# Recognizing a basic patch on a DUF2271 protein

A tryptophan set among arginines and lysines marks the site on this target, a bacterial DUF2271 domain-containing protein. The binder is a 75-residue minibinder. All structures and outcomes here are computational estimates, and none has been measured.

Target sequence: MKLSALVLATTLASAVTHAAQLEITLNQPALDVQPYHRPYIAVWVEDSERNAVATIALWKQLEEGDKWLKDLRQYWRKIGRNAGSEVDAVTGATRRPGDHLLQWDGTDSQGKPLPAGEYLLNIEASREEGGRDYHRVAFKLGQQGQMNLPAKVELGPIQISIK

Starting binder: DEEENEKILEDFLKFWNKEISLSDYLDKHLDSLSDELWYFALDFEQAGGDNGSVSEEAREEFYEKFLEIYKRDYQ

The two are predicted to dock like this:
């Protein structure tokens, strides 16, 4: 009985984890409205020339595909109308009200580290039969800092930590 | 093209005449506005251009500059 030499290919599919460069605590407020629909929310990064470089999160009604994605009008113009499958990994269902933690490792949509420098963080919400809110804020990648964005209607207070 | 460009202006004048909001204008022209006009109008909306938080002088300056960019890029 010959046990074949097991070619033990040590899988080097080690998880390459990048340390978070942004942490975002996004408050989605409870709204006492009828009917209540959970908002679409997009979070993305642009360089200082307003070129899109990364999507951090996209929360949509997954069963609707791209049907209502145009309601996120800043995201749509900048990313959504031309996006391919690269956003699938950051795409998920709409969320319930509450605080939501988002993390971004400082890489572009292809996984390439972005150089240190100034960037624009964008946070957009749009709710069916409801309102819309939008923040665009500058931050320096590669320099620790903190920012607090005020509550609006669809977006509650937002805390941003640059690591 | 010329029909789309004419609608960009026609609907902008509806906003100016308070027949539609700037927000509704941006929604209607989501794909047809250039990036320059889009961000110019968006920045004005974010400054309170739809809800009366800007002076009439700022509103008039916005109008004149929008038309300047439109004529440069669409005519």
């Amino acid at each position: 009985m010959k046990l074949s030499a097991l070619v033990l290919a040590t899988t080097l599919a080690s998880a390459v984890t990048h340390a978070a460069q942004l942490e975002i605590t996004l408050n989605q407020p409870a709204l006492d409205v009828q009917p209540y629909h959970r908002p679409y929310i997009a979070v993305w990064v642009e360089d200082s020339e307003r070129n899109a470089v990364a999507t951090i999160a996209l929360w949509k009604q997954l069963e609707e595909g791209d049907k209502w994605l145009k309601d996120l009008r800043q995201y749509w113009r900048k990313i959504g109308r031309n996006a391919g499958s690269e956003v699938d990994a950051v795409t998920g269902a709409t969320r319930r009200p509450g605080d939501h933690l988002l993390q971004w490792d400082g890489t572009d949509s292809q996984g390439k580290p972005l150089p240190a420098g100034e960037y624009l963080l964008n946070i957009e919400a749009s709710r069916e039969e409801g309102g819309r809110d939008y923040h665009r804020v500058a931050f320096k990648l590669g320099q620790q800092g903190q920012m607090n964005l005020p509550a609006k209607v669809e977006l509650g207070p937002i805390q941003i930590s640059i690591k | 093209d010329e029909e789309e460009n004419e609608k960009i202006l026609e609907d902008f004048l509806k906003f100016w005449n308070k027949e539609i909001s700037l927000s509704d204008y941006l929604d209607k022209h989501l794909d047809s506005l250039s990036d320059e006009l889009w961000y110019f109008a968006l920045d004005f909306e974010q400054a309170g251009g739809d809800n009366g938080s800007v002076s009439e002088e700022a509103r008039e300056e916005f109008y004149e500059k929008f038309l300047e960019i439109y004529k440069r890029d669409y005519q």

The binder's second and third helices and the loop between them face the target's helical residues Arg73, Gln74, Trp76, Arg77 and Lys78, with Arg50, Arg132 and Arg136 nearby. Each round makes one replacement in the template, the best design so far, and is judged against it.

## Round 1: L30D

L30D underperforms the template in silico. The binder's loop residue Leu30 packs against the target's Lys70, Arg73, Trp76 and Arg77, and its backbone hydrogen-bonds to Arg77. Aspartate yields no reliable pose. Its charge suits these neighbours, but it probably cannot replace leucine's fit against their hydrocarbon portions.

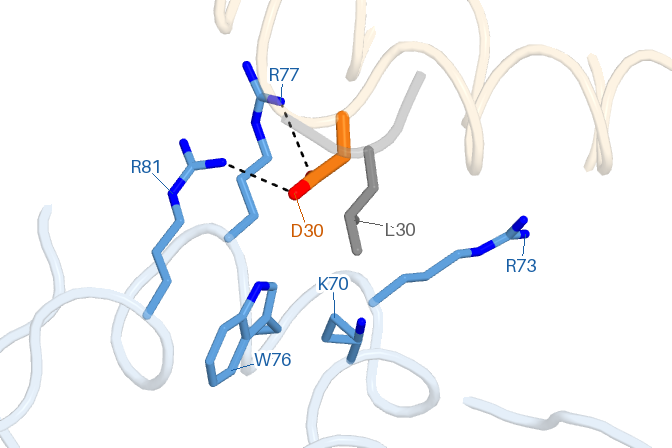
L30D beside Lys70, Arg73, Trp76, Arg77 and Arg81, with the old side chain gray, the new one orange and target residues blue. Dashes in these pictures mark polar contacts in a single prediction; only those that persist from model to model count as bonds in the text.

## Round 2: S53D

With S53D, the design performs about level with the template in silico. Neither serine nor aspartate at this loop position keeps a lasting contact with the target, so the added charge has no obvious partner. Binder Ser23 loses a hydrogen bond to the target's Arg132 at no evident cost, and Ser53 stays.

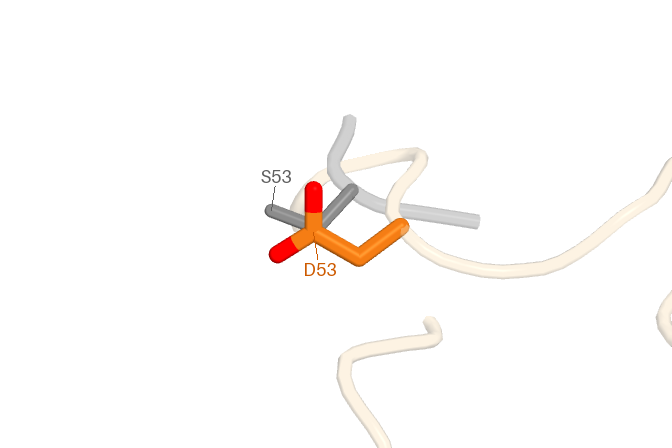
S53D, with no target residue close enough to draw.

## Round 3: E45D

E45D outperforms the template in silico and is carried forward. In the binder's third helix, Glu45 forms a salt bridge with the target's Arg73, which the shorter aspartate only grazes. Binder Leu42 gains packing against target Tyr134, while binder Asp31 loses its bridge to Lys70. The new packing may help, but the contacts do not clearly explain the gain.

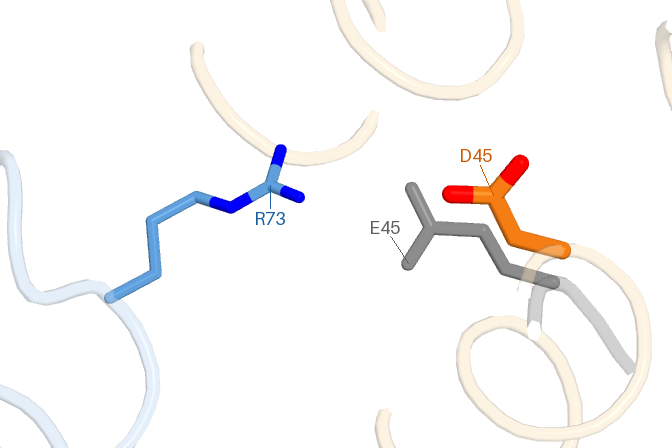
E45D beside the target's Arg73.

## Round 4: D43S

The replacement D43S underperforms in silico by a wide margin. Asp43, also in the third helix, bridges to the target's Arg136 in the template, whereas the serine variant cannot be docked with confidence. Removing a negative charge from this side of the helix probably weakens the predicted attraction to the basic site.

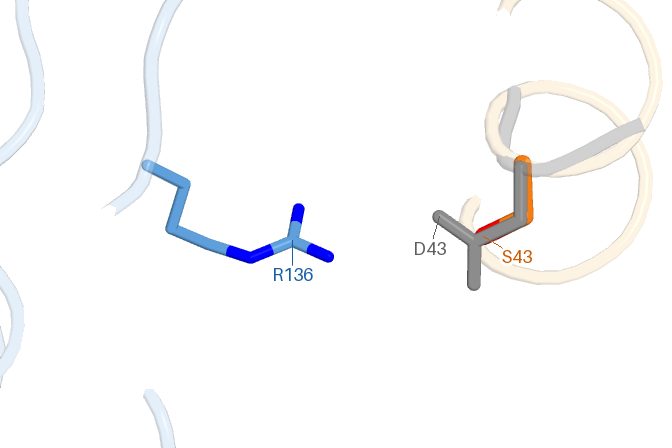
D43S near the target's Arg136, with the variant laid onto the earlier design's pose.

## Round 5: W38E

In silico, W38E greatly underperforms the template. Trp38 in the binder's third helix packs against the target's Arg73, Gln74 and Arg77 and hydrogen-bonds to Gln74. With glutamate, no dependable pose emerges. An indole ring offers arginines a broad surface and potential cation–π interactions, for which a carboxylate is apparently no substitute.

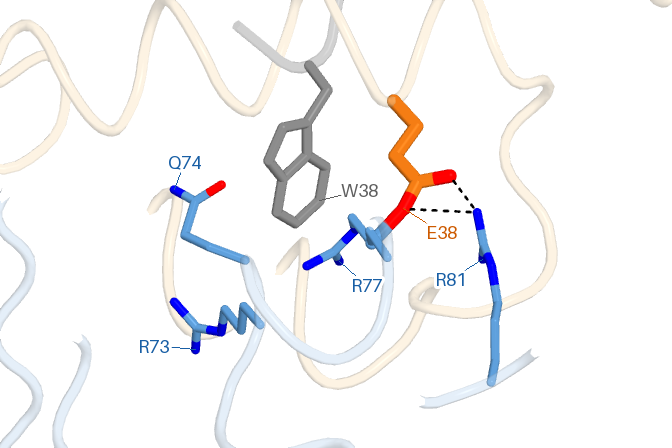
W38E among the target's Arg73, Gln74, Arg77 and Arg81.

## Round 6: S34Q

S34Q roughly matches the template in silico and is not kept. The binder's loop residue Ser34 only brushes the target's Arg77, as does glutamine. The longer polar side chain finds no additional partner.

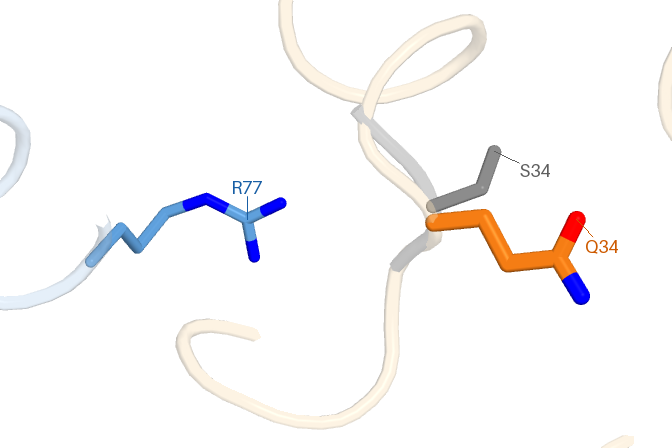
S34Q beside the target's Arg77.

## Round 7: L33F

The L33F variant underperforms badly in silico. Leu33, in the same loop, hydrogen-bonds to the target's Arg77 through its backbone, and phenylalanine leaves the pose uncertain. Since either residue has the necessary backbone atoms, the bulkier ring may act indirectly by disturbing the loop that presents them.

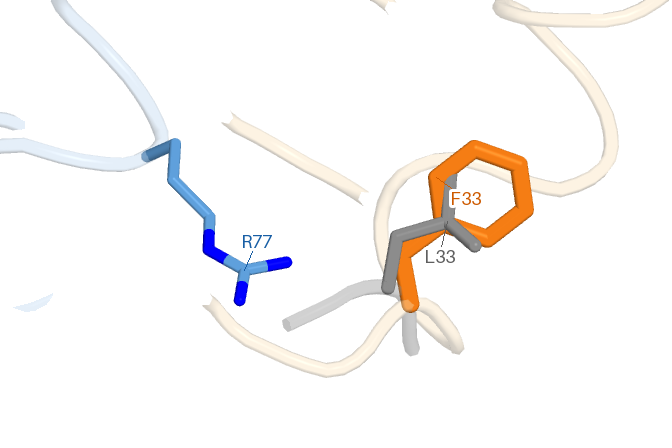
L33F beside the target's Arg77.

## Round 8: Y39E

Y39E outperforms the template by a large margin in silico and becomes the new template. Tyr39 in the third helix packs against the target's Arg50. Glutamate instead forms salt bridges with Arg50, Lys78 and Arg136 and a hydrogen bond with Gln74. This cluster of positive partners seems to outweigh the like charge of the target's nearby Glu46.

Elsewhere, binder Asp31, Asp35 and Asp43 gain bridges to target Lys70, Arg81 and Arg50, respectively, while binder Trp38 stops packing on Gln74.

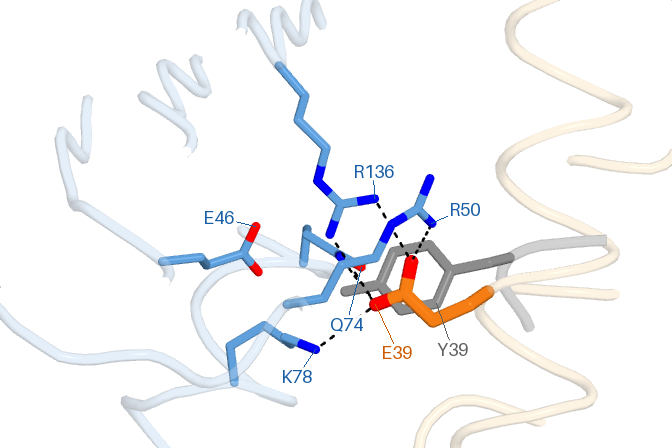
Y39E among the target's Glu46, Arg50, Gln74, Lys78 and Arg136.

## Round 9: S23Y

With S23Y, the binder underperforms in silico. Ser23 in the second helix hydrogen-bonds to the target's Arg73 through both backbone and side chain. Tyrosine keeps the backbone bond, packs against Arg73 and Arg132, and hydrogen-bonds to Arg132. Losing the serine's side-chain bond may matter, but the added contacts leave the decline hard to explain.

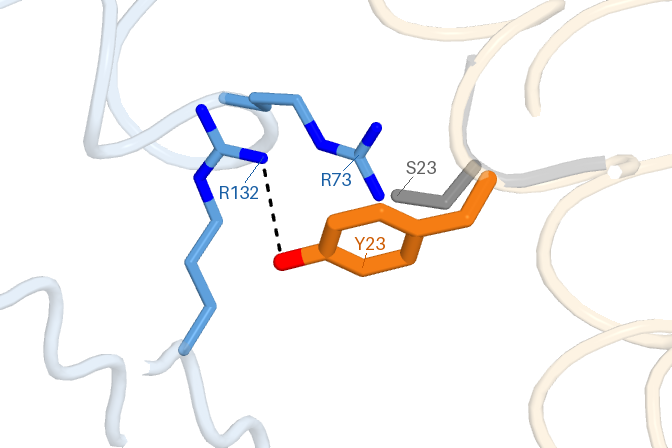
S23Y beside the target's Arg73 and Arg132.

## Round 10: L30E

L30E underperforms sharply in silico. Leu30 still rests against the target's Lys70, Arg73, Trp76 and Arg77, and glutamate, like aspartate earlier, gives no trustworthy pose. Extra reach does not rescue an acid here, again suggesting a need for leucine's nonpolar shape.

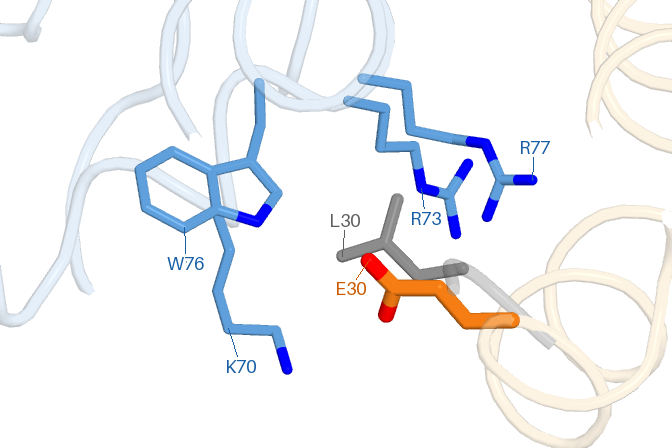
L30E against the target's Lys70, Arg73, Trp76 and Arg77.

## Round 11: L30M

In silico, the L30M variant underperforms the template by far. Methionine keeps leucine's packing partners and the backbone bond to the target's Arg77. Its neighbours in the binder suffer, however: Asp31 loses a hydrogen bond to Trp76, Ser34 a backbone bond to Arg77, and Asp35 a salt bridge to Arg81. Hydrophobicity alone seems insufficient, and branched leucine may seat the loop better than flexible methionine.

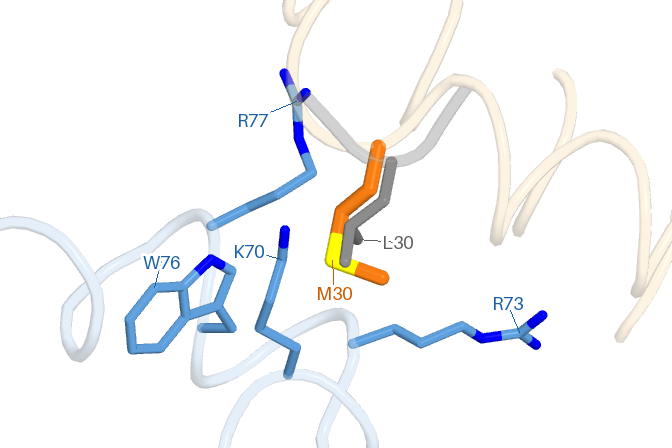
L30M against the target's Lys70, Arg73, Trp76 and Arg77.

## Round 12: D43E

D43E outperforms the template in silico and takes its place. Asp43 bridges to the target's Arg50, while glutamate holds no persistent contact and the pose shifts. Binder Asp35 now packs against and bridges to Arg50, and binder Leu30 trades Lys70 for Arg81. The binder also loses Ser23's side-chain bond to Arg73 and Asp27's bridge to Arg132.

The gain may come from this reseating. Taken with D43S, it suggests that negative charge matters more at position 43 than any particular salt bridge.

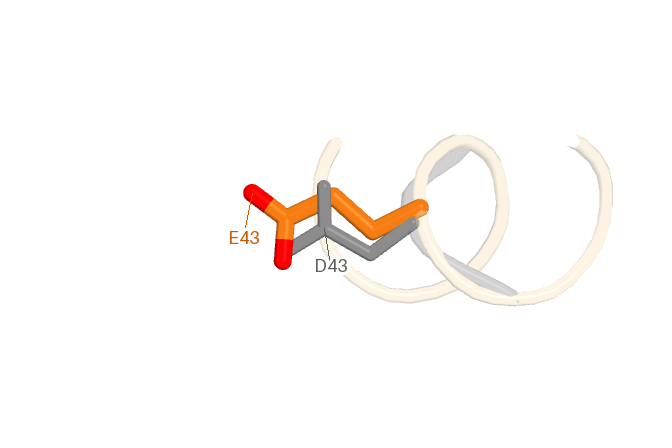
D43E with the old binder laid onto the new pose and no target residue close enough to draw.

## Round 13: E39K

The charge reversal E39K underperforms heavily in silico. Binder Glu39 bridges to the target's Arg50 and Arg136, and both packs against and hydrogen-bonds to Gln74. Lysine maintains none of these contacts, and the binder adopts a different pose. Repulsion from the arginines is the likely cause, consistent with glutamate's advantage over tyrosine.

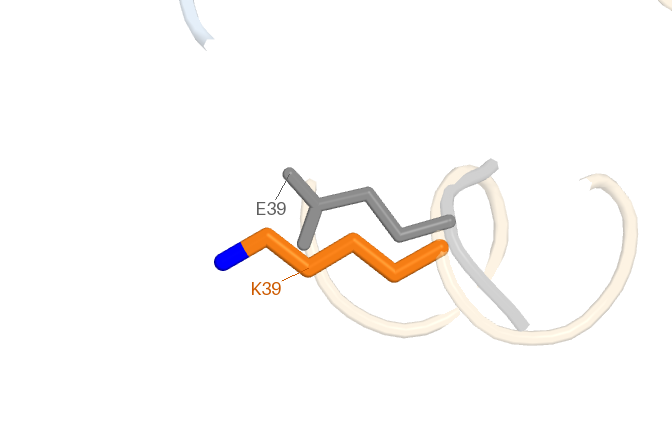
E39K with the old binder laid onto the new pose and no target residue close enough to draw.

## Round 14: D35E

D35E underperforms the template in silico, and the drop is large. In the third helix, Asp35 packs against the target's Arg50 and bridges to Arg50, Arg77 and Lys78. Glutamate has the same partners, so the contacts do not account for the result. The shorter acid may simply fit with less strain.

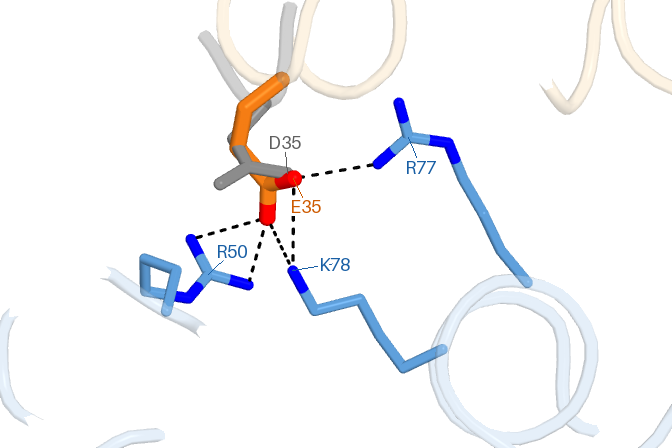
D35E among the target's Arg50, Arg77 and Lys78.

## Round 15: L30E

On the current template, L30E again underperforms severely in silico. Leu30 now packs against the target's Arg77 and Arg81. Glutamate preserves that packing and the backbone bond to Arg77, and adds a salt bridge to Arg81. Binder Asp27 gains a bridge to Lys70, but binder Asp35 loses its bridge to Arg50 and Glu39 its hydrogen bond to Gln74. As with methionine, replacing leucine appears to unsettle contacts elsewhere.

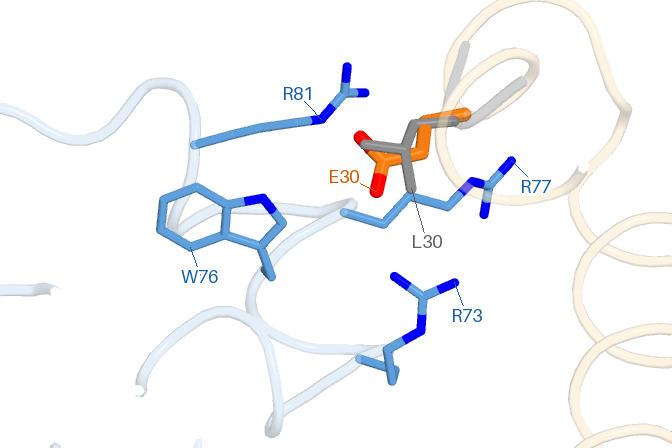
L30E near the target's Arg73, Trp76, Arg77 and Arg81.

## Round 16: Q46N

Q46N performs on a par with the template in silico and is not adopted. Gln46 in the binder's third helix hydrogen-bonds to the backbone and side chain of the target's Arg132, which the shorter asparagine scarcely reaches. Binder Ser23 and Asp45 gain a hydrogen bond and a salt bridge, respectively, with target Arg73, while binder Glu39 loses its hydrogen bond to Gln74. These changes may offset one another.

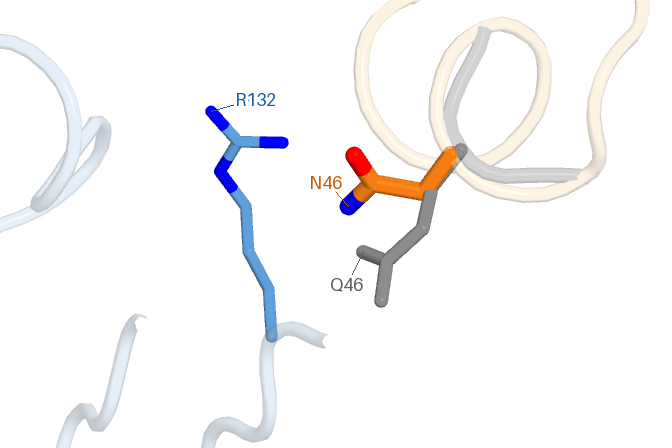
Q46N beside the target's Arg132.

## The resulting design

The best design carries E45D, Y39E and D43E. It far outperforms the starting binder in silico, and its interface is predicted with confidence.

Final binder: DEEENEKILEDFLKFWNKEISLSDYLDKHLDSLSDELWEFALEFDQAGGDNGSVSEEAREEFYEKFLEIYKRDYQ

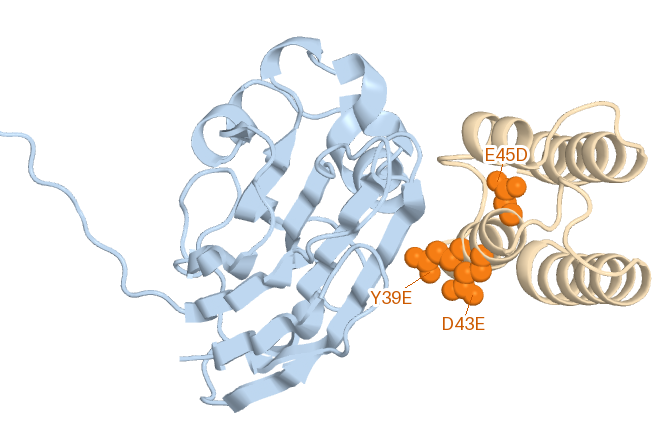
The whole final complex, with the target pale blue, the binder pale orange and the side chains that differ from the start as orange spheres.

## What this target wants from a binder

The predictions favor well-placed acids around a few nonpolar anchors. On the binder's third helix, glutamate at 39 meets the target's Arg50, Arg136 and Gln74, and aspartate at 35 meets Arg50, Arg77 and Lys78. Position 43 does best with glutamate and 45 with aspartate, although neither holds a steady contact in the final model. Binder Asp27 and Asp31 add bridges to target Arg73 and Arg81, but neither is tested by replacement.

For packing, the models favor tryptophan at 38, against the target's Arg73 and Arg77, and leucine at 30, against Arg77 and Arg81. Leucine at 33 contributes a backbone bond to Arg77. Positions 34, 46 and 53 tolerate the replacements tried.

The predictions argue against acids at 30 or 38, methionine at 30, lysine at 39, serine at 43, a longer acid at 35, and aromatic bulk at 23 or 33. Even on so positive a surface, they reward negative charge only where its position and reach fit.